The target is the PemK-like protein from Paenibacillus sp. GM2FR.

Target sequence: MIVHMFYYGIRYIVFFKKILMRLEESDMMENIKENINVGEIWFADLGKKEGSVQSGRRPVIVMFNHDYSPLIGIVPLTSKVKKKFPVHVDFFTYEGLKEDSTALVEQITTLHYSNFKFKITEVTPKKMNLLKKAYLIHTGIEIPPELL

Starting minibinder sequence: MSWSSDTSGGLTLEDLQARLEFTMEAIRNQSKALRRLRRRGEDSDDEEEVERALARAFVQLGQARQEMAEYFARQ

The two are predicted to dock like this:
């Protein structure tokens, strides 16, 4: 009888630890979203895409993260650019990347925070201004003087 | 009883390996860039920028190694 009570006590402890682990996991996932900030470069999984749309696991630049949405605004980075456009912004390995890359601002999109894997680096203020300028070119909005 | 949540970042082994590879290659390439800048003999803002990037990359390498060790400790 005492052995049976001790055994069942251990099972309840294991059960409660499992519940607490699930609660911590949920809290950590929500905190990850709050730790994804504008101007950061993250390694993320864009999933399968068709044609020339950037896909798979790659660096992305965080352009916006609104409190009301689980979707993060991103610009993908690629090392495989054959033809450069005015809306492209160059990034280099000394900025923290594995290889020299190009930001494809014309492919700005959204990605769910759960697809973000790890932070790589942060863009400089100069690079952020170039990205904003490229977005204005992409959308056809006149460039404000402070971005010149 | 040494395990904490396996949700430290929610990363798979593949993700942790990618983080290690990414940080190690960043260090390699930033070291090459720094050596090139120093050989030119120009003490410039570019050299200082690369030095800061390299310091950050070593910190990130330490974090990546710690995450990998914690992952295997929980398996």

All structures and binding effects here were computed rather than measured, and they could be mistaken.

The first mutant combined Leu11Val and Ala18Val, and its predicted binding was impaired relative to the starting design, which remained the reference. Binder Leu11, in a loop, had rested against target Lys117, and Ala18, in the first helix, against target Phe43 and Phe118. The mutant could not be placed reliably on the target. A branched valine may have crowded the aromatic pair, but shortening residue 11 could also have been responsible.

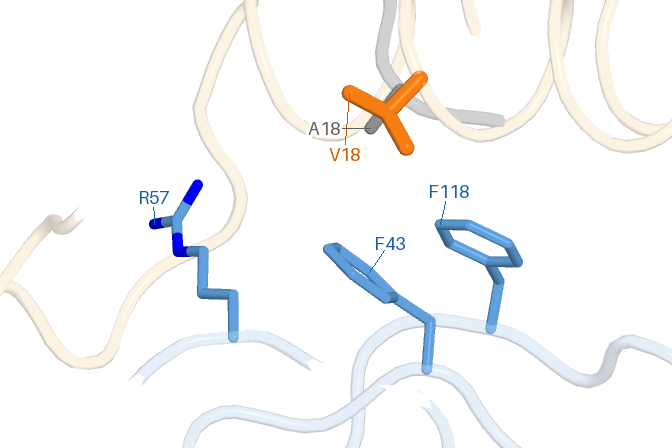
Ala18Val beside target Phe43, Arg57 and Phe118, with the old side chain in gray, the new one in orange and target residues in blue. Each close-up shows one of several predicted models, with close polar atoms joined by dashes; the description keeps to bonds found in a majority of the models.

The effect of Gly9Asp with Arg19Thr was a large drop in predicted binding, and neither was kept. The binder's loop residue Gly9 had only grazed target Ile32, while Arg19, in the first helix, had lain against target Phe118. No dependable binding position emerged. A charge near a hydrophobic side chain and a poor helix former at 19 were both plausible liabilities.

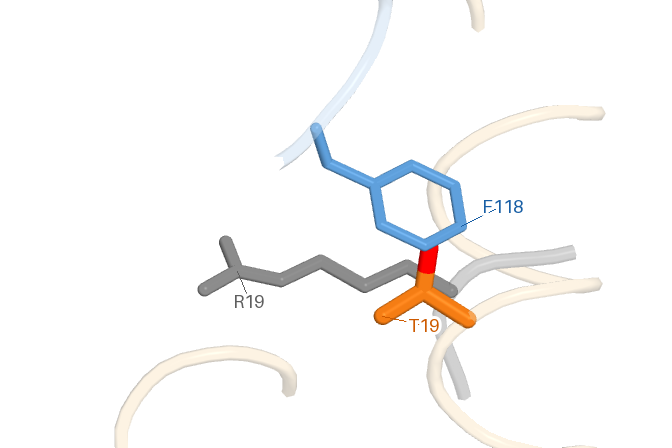
Arg19Thr near target Phe118, with the mutant laid onto the earlier design's pose.

With Asp15Asn and Ala53Gly, predicted affinity stayed about where it was, and so did the reference. Neutralizing binder residue 15 removed its salt bridges to target Arg57 and Lys117, although it still touched Lys117. Gly53, in the second helix, just reached target Tyr94. The binder shifted, losing contacts at Leu11, Glu14 and Ala18, while its Glu25 formed a salt bridge with target Lys98 and its Gln30 and Glu49 met target Thr93 and Tyr94. These gains may have offset the losses.

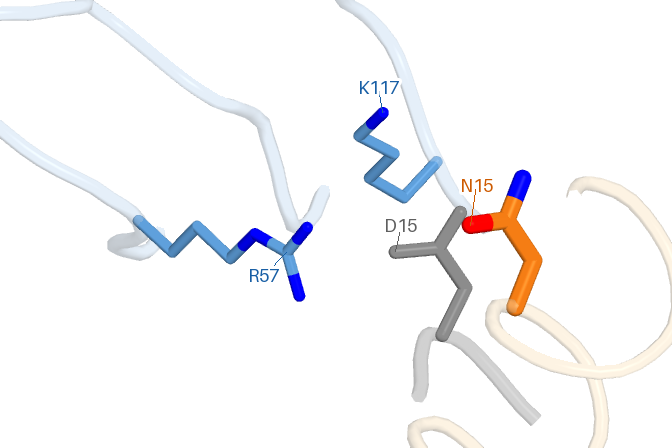
Asp15Asn with target Arg57 and Lys117.

Next came Gly9Ile with Asn29Asp. The pair hurt predicted binding and was dropped. Binder Asn29, in the first helix, had leaned on target Thr93, whereas Gly9 had made little contact. The modelled complex was too uncertain to show whether the new charge or the bulkier loop residue was to blame.

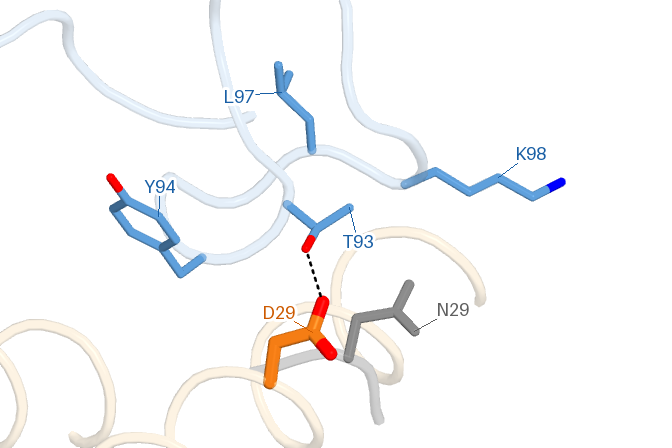
Asn29Asp near target Thr93, Tyr94, Leu97 and Lys98.

Binding-wise, the Gly9Leu and Arg19Asn mutant was predicted to be improved, and it became the reference. Binder Leu9 settled against Met28 in a target helix, a reasonable hydrophobic match, and Asn19 maintained the contact with target Phe118. The binder also moved, and Gln60, in its second helix, gained a hydrogen bond to the backbone of target Lys119. Either change could have driven the gain. Hydrophobicity at 9 was no guarantee, since isoleucine had appeared there in a poorer mutant.

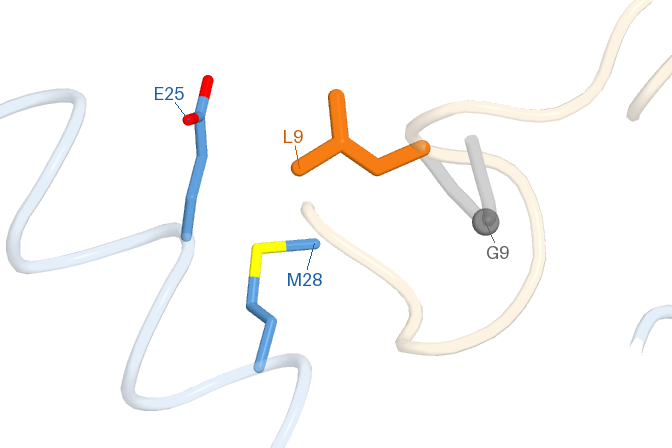
Gly9Leu near target Glu25 and Met28, with the old binder laid onto the new pose.

The predicted effect of Leu9Lys with Glu49Lys was much weaker binding, so the reference stood. The first change put a charge where the binder had met target Met28. The second reversed a charge in the second helix that had only brushed target Thr124. Losing the hydrophobic contact may have mattered, but without a trustworthy complex the two could not be separated.

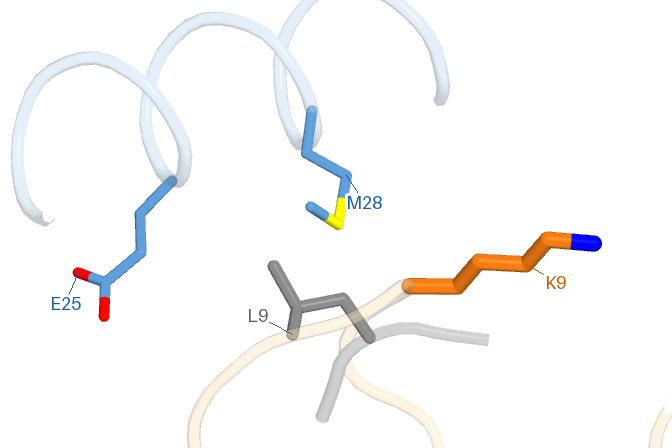
Leu9Lys near target Glu25 and Met28.

With Glu25Lys and Ala26Leu, predicted affinity fell sharply, and both were discarded. These neighbors in the binder's first helix had faced a target loop, Glu25 against Lys98 and Ala26 against Gly96. The mutant found no convincing placement. Lysine facing lysine may have been repulsive, and leucine may have been too large for a site so close to the target backbone.

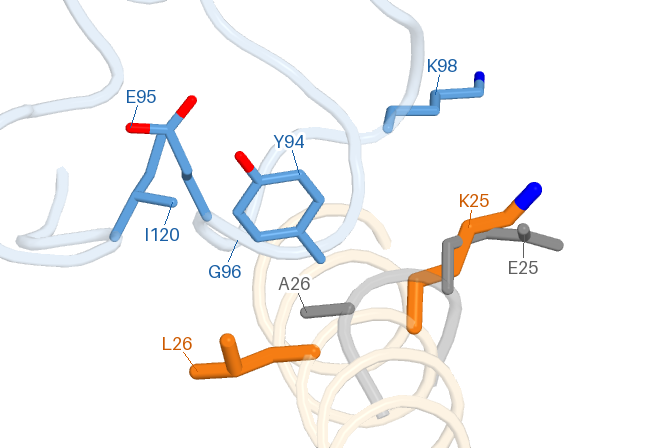
Ala26Leu and Glu25Lys near target Tyr94, Glu95, Gly96, Lys98 and Ile120.

Phe22Tyr and Glu49Val were tried together. They helped predicted binding and were carried forward. Binder Phe22, in the first helix, had sat among target Phe43, Pro59, Lys98, Phe118 and Ile120. Tyrosine preserved that packing, added target Leu97 and made a hydrogen bond to the Lys98 backbone, suggesting a hydrophobic site with room for a polar tip. Binder Val49 lay against target Tyr94.

The pose shifted as well. Binder Asn29 and Gln30 gained hydrogen bonds to the backbones of target Lys98 and Thr93, respectively, and Ala26 moved from target Gly96 to Lys98. Binder Ala18 lost target Phe118, and Gln60 lost its bond to target Lys119.

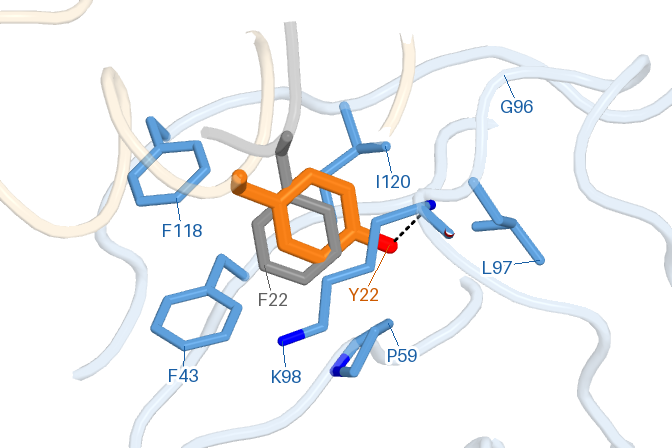
Phe22Tyr among target Phe43, Pro59, Gly96, Leu97, Lys98, Phe118 and Ile120.

In predicted binding, the Gln30Asn and Asp45Glu mutant was impaired, and it was set aside. In a shifted pose, the shorter binder Asn30 touched target Tyr94 but lacked the packing and backbone hydrogen bond that glutamine had made with target Thr93. That loss may have explained the decline, although residue 45, in the second helix, could have acted indirectly despite having no consistent target contact in either form.

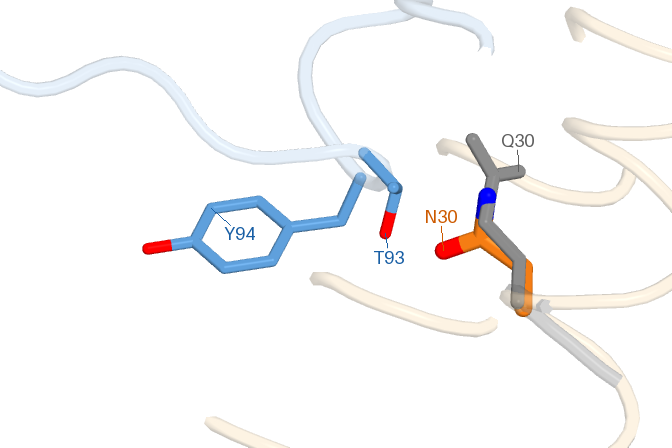
Gln30Asn near target Thr93 and Tyr94, with the old binder laid onto the new pose.

The effect of Gln30Asn paired with Ala33Arg was better predicted binding, making this mutant the reference. Binder Ala33, in the first helix, had made no lasting contact. Arginine reached across to form a salt bridge with target Asp100, hydrogen-bond to Thr93 and lie against Tyr94. This time binder Asn30 bonded to target Thr93 and to the backbones of both Thr93 and Tyr94.

Elsewhere, binder Arg56 gained a hydrogen bond to the target's Tyr94 backbone, Ala18 regained target Phe118, and Asp15 lost its salt bridge to target Lys117. The contrast with the previous mutant suggested that Asn30 depended on its surroundings, perhaps on Arg33 holding the helix against this loop.

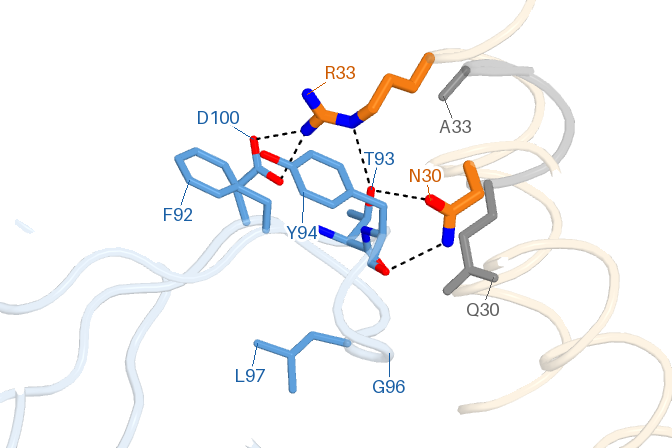
Gln30Asn and Ala33Arg with target Phe92, Thr93, Tyr94, Gly96, Leu97 and Asp100.

With Glu25Gly and Val49Glu, predicted affinity held roughly level, and the reference was retained. Binder Gly25 kept only a faint contact with target Lys98, which residue 26 no longer packed against, while binder Asp15 recovered its salt bridge to target Lys117. Glutamate at 49 lay against target Tyr94 as valine had. Unless the changes offset each other, neither Glu25 nor Val49 was essential, which pointed to Tyr22 as the likelier source of the earlier gain.

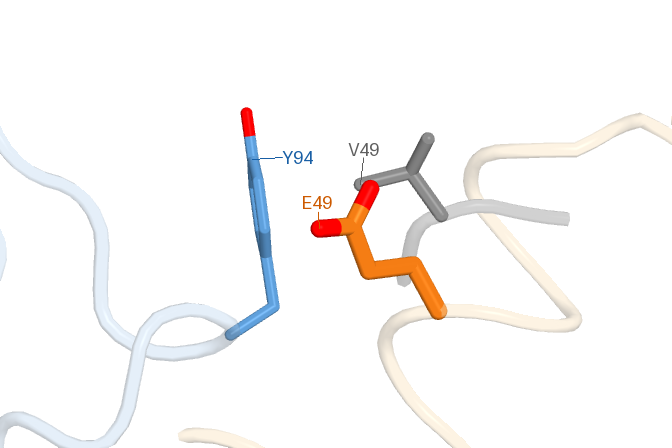
Val49Glu beside target Tyr94.

Asp6Gln was then combined with Asn19Leu. Predicted binding suffered badly, and neither change survived. Binder Asp6, in a loop, had scarcely reached target Asn35, while Asn19 had rested on target Phe118. Leucine would ordinarily suit an aromatic neighbor, yet no reliable complex was obtained, and the old contacts did not explain the size of the loss.

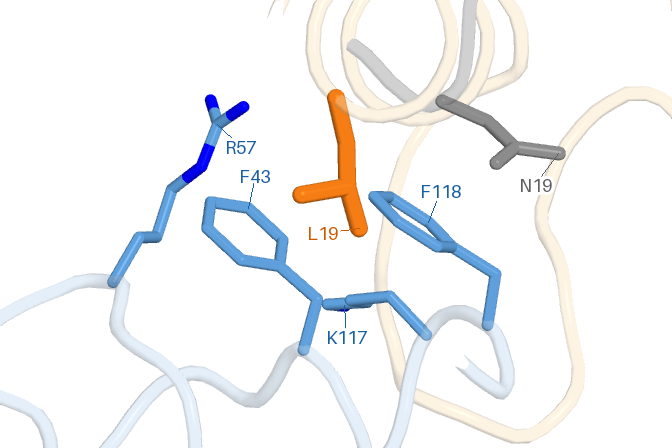
Asn19Leu near target Phe43, Arg57, Lys117 and Phe118, with the mutant laid onto the earlier design's pose.

Binding-wise, the Glu14Asp and Asn19Gln mutant was predicted to be severely impaired, leaving the reference in place. Shortening residue 14, in the binder's first helix, removed its salt bridge to target Arg57. Binder Gln19 touched target Phe15 and Phe118 and hydrogen-bonded to the Lys119 backbone, but in a different overall pose. Aspartate may have been too short to reach Arg57, or glutamine may have favored the other arrangement. Either way, the added contacts at 19 did not compensate.

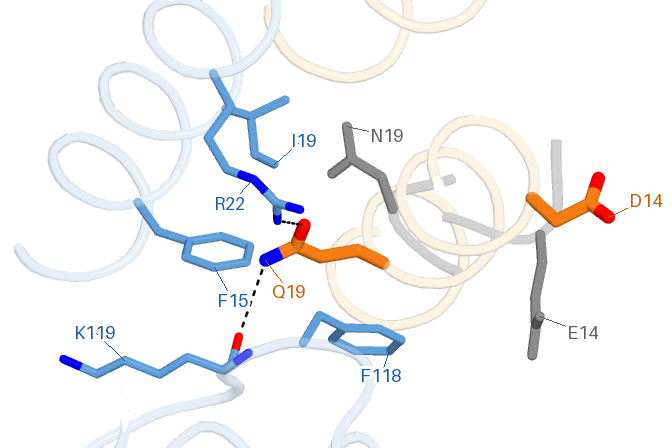
Asn19Gln and Glu14Asp with target Phe15, Ile19, Arg22, Phe118 and Lys119, the old binder being laid onto the new pose.

The effect of Ser4Glu with Ala26Val was an improvement in predicted binding, and both entered the reference. Binder Ala26 had touched target Lys98 alone, whereas valine, with a shift in pose, fitted against Gly96, Leu97 and Lys98. Loop residue 4 of the binder had no persistent contact before or after, so valine was the likelier contributor. It may have filled a shallow space that leucine would overfill, though leucine had been tested only alongside Glu25Lys.

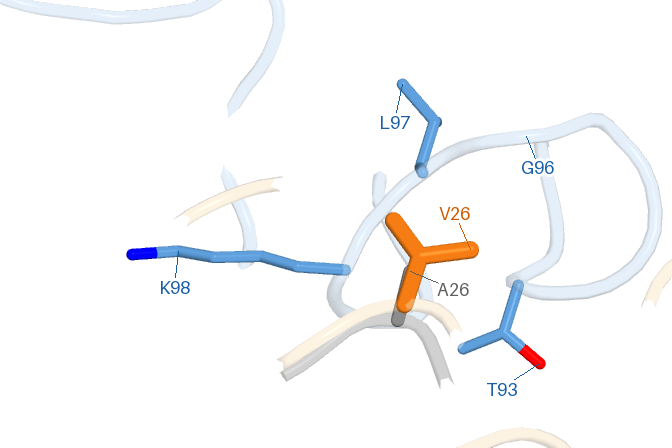
Ala26Val with target Thr93, Gly96, Leu97 and Lys98.

With Tyr22Phe and Gln60Met, predicted affinity fell, and the reference was unchanged. Binder Phe22 had the same packing partners as tyrosine but lost the hydrogen bond to the target's Lys98 backbone. Binder Gln60 had by then been bonding to the backbone of target Ile120, a residue that methionine only skimmed. The result was consistent with these backbone bonds being valuable, without showing which mattered more.

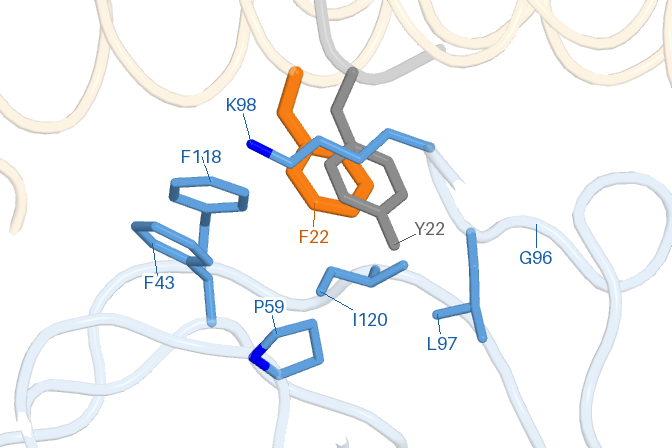
Tyr22Phe among target Phe43, Pro59, Gly96, Leu97, Lys98, Phe118 and Ile120.

Asp6Met was paired with Arg56Lys. Together they made little difference to predicted binding and were not adopted. Binder Met6 made glancing contacts with target Met28 and Asn31, where aspartate had made no stable ones. Lys56, in the binder's second helix, gave up arginine's hydrogen bond to the target's Tyr94 backbone and merely brushed target Thr121. That bond was apparently dispensable, unless methionine made up for it.

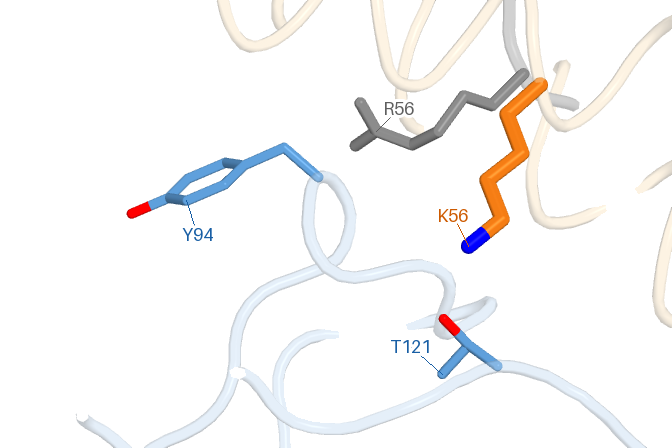
Arg56Lys near target Tyr94 and Thr121.

The best design was therefore the reference established by Ser4Glu and Ala26Val, which also carried Gly9Leu, Arg19Asn, Phe22Tyr, Gln30Asn, Ala33Arg and Glu49Val. Its predicted binding was far better than that of the starting design, and its interface was modelled with confidence.

Final sequence: MSWESDTSLGLTLEDLQANLEYTMEVIRNNSKRLRRLRRRGEDSDDEEVVERALARAFVQLGQARQEMAEYFARQ

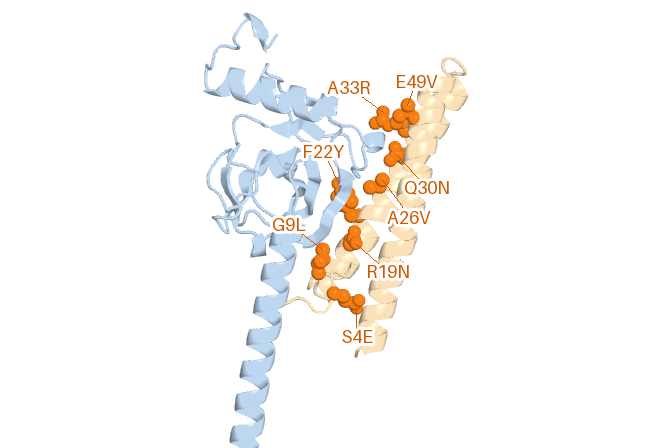
The whole final complex, with the target in pale blue, the binder in pale orange and side chains that differ from the start as orange spheres.

Overall, the predictions favored a first helix that combined hydrophobic packing with hydrogen bonds to the target's loop backbone. At its center, binder position 22 suited tyrosine, with the ring among target Phe43, Pro59, Leu97, Phe118 and Ile120 and a bond to the Lys98 backbone. Position 26 suited a compact hydrophobic residue against target Gly96 to Lys98. Binder Asn29, Asn30 and Arg33 supplied polar partners for the target's Lys98 backbone, Thr93, Tyr94 and Asp100, with Asn30 favored only in company with Arg33. Toward the other end, the best design used Glu14 opposite target Arg57, and Ala18 and Asn19 against target Phe118.

In the second helix, binder Val49, Val50 and Ala53 covered target Tyr94, and Gln60 bonded to the target's Ile120 backbone. Positions 15, 25, 49, 53 and 56 tolerated some substitution, and Leu9 was not among the final contacts despite arriving with an improvement.

The predictions disfavored mutants with a charge at binder position 9, aspartate at 14 or 29, valine at 18, threonine, leucine or glutamine at 19, lysine at 25 beside leucine at 26, or no hydrogen-bonding groups at 22 and 60. Because every mutant carried two changes, each of these cautions applied most firmly to the pair tested.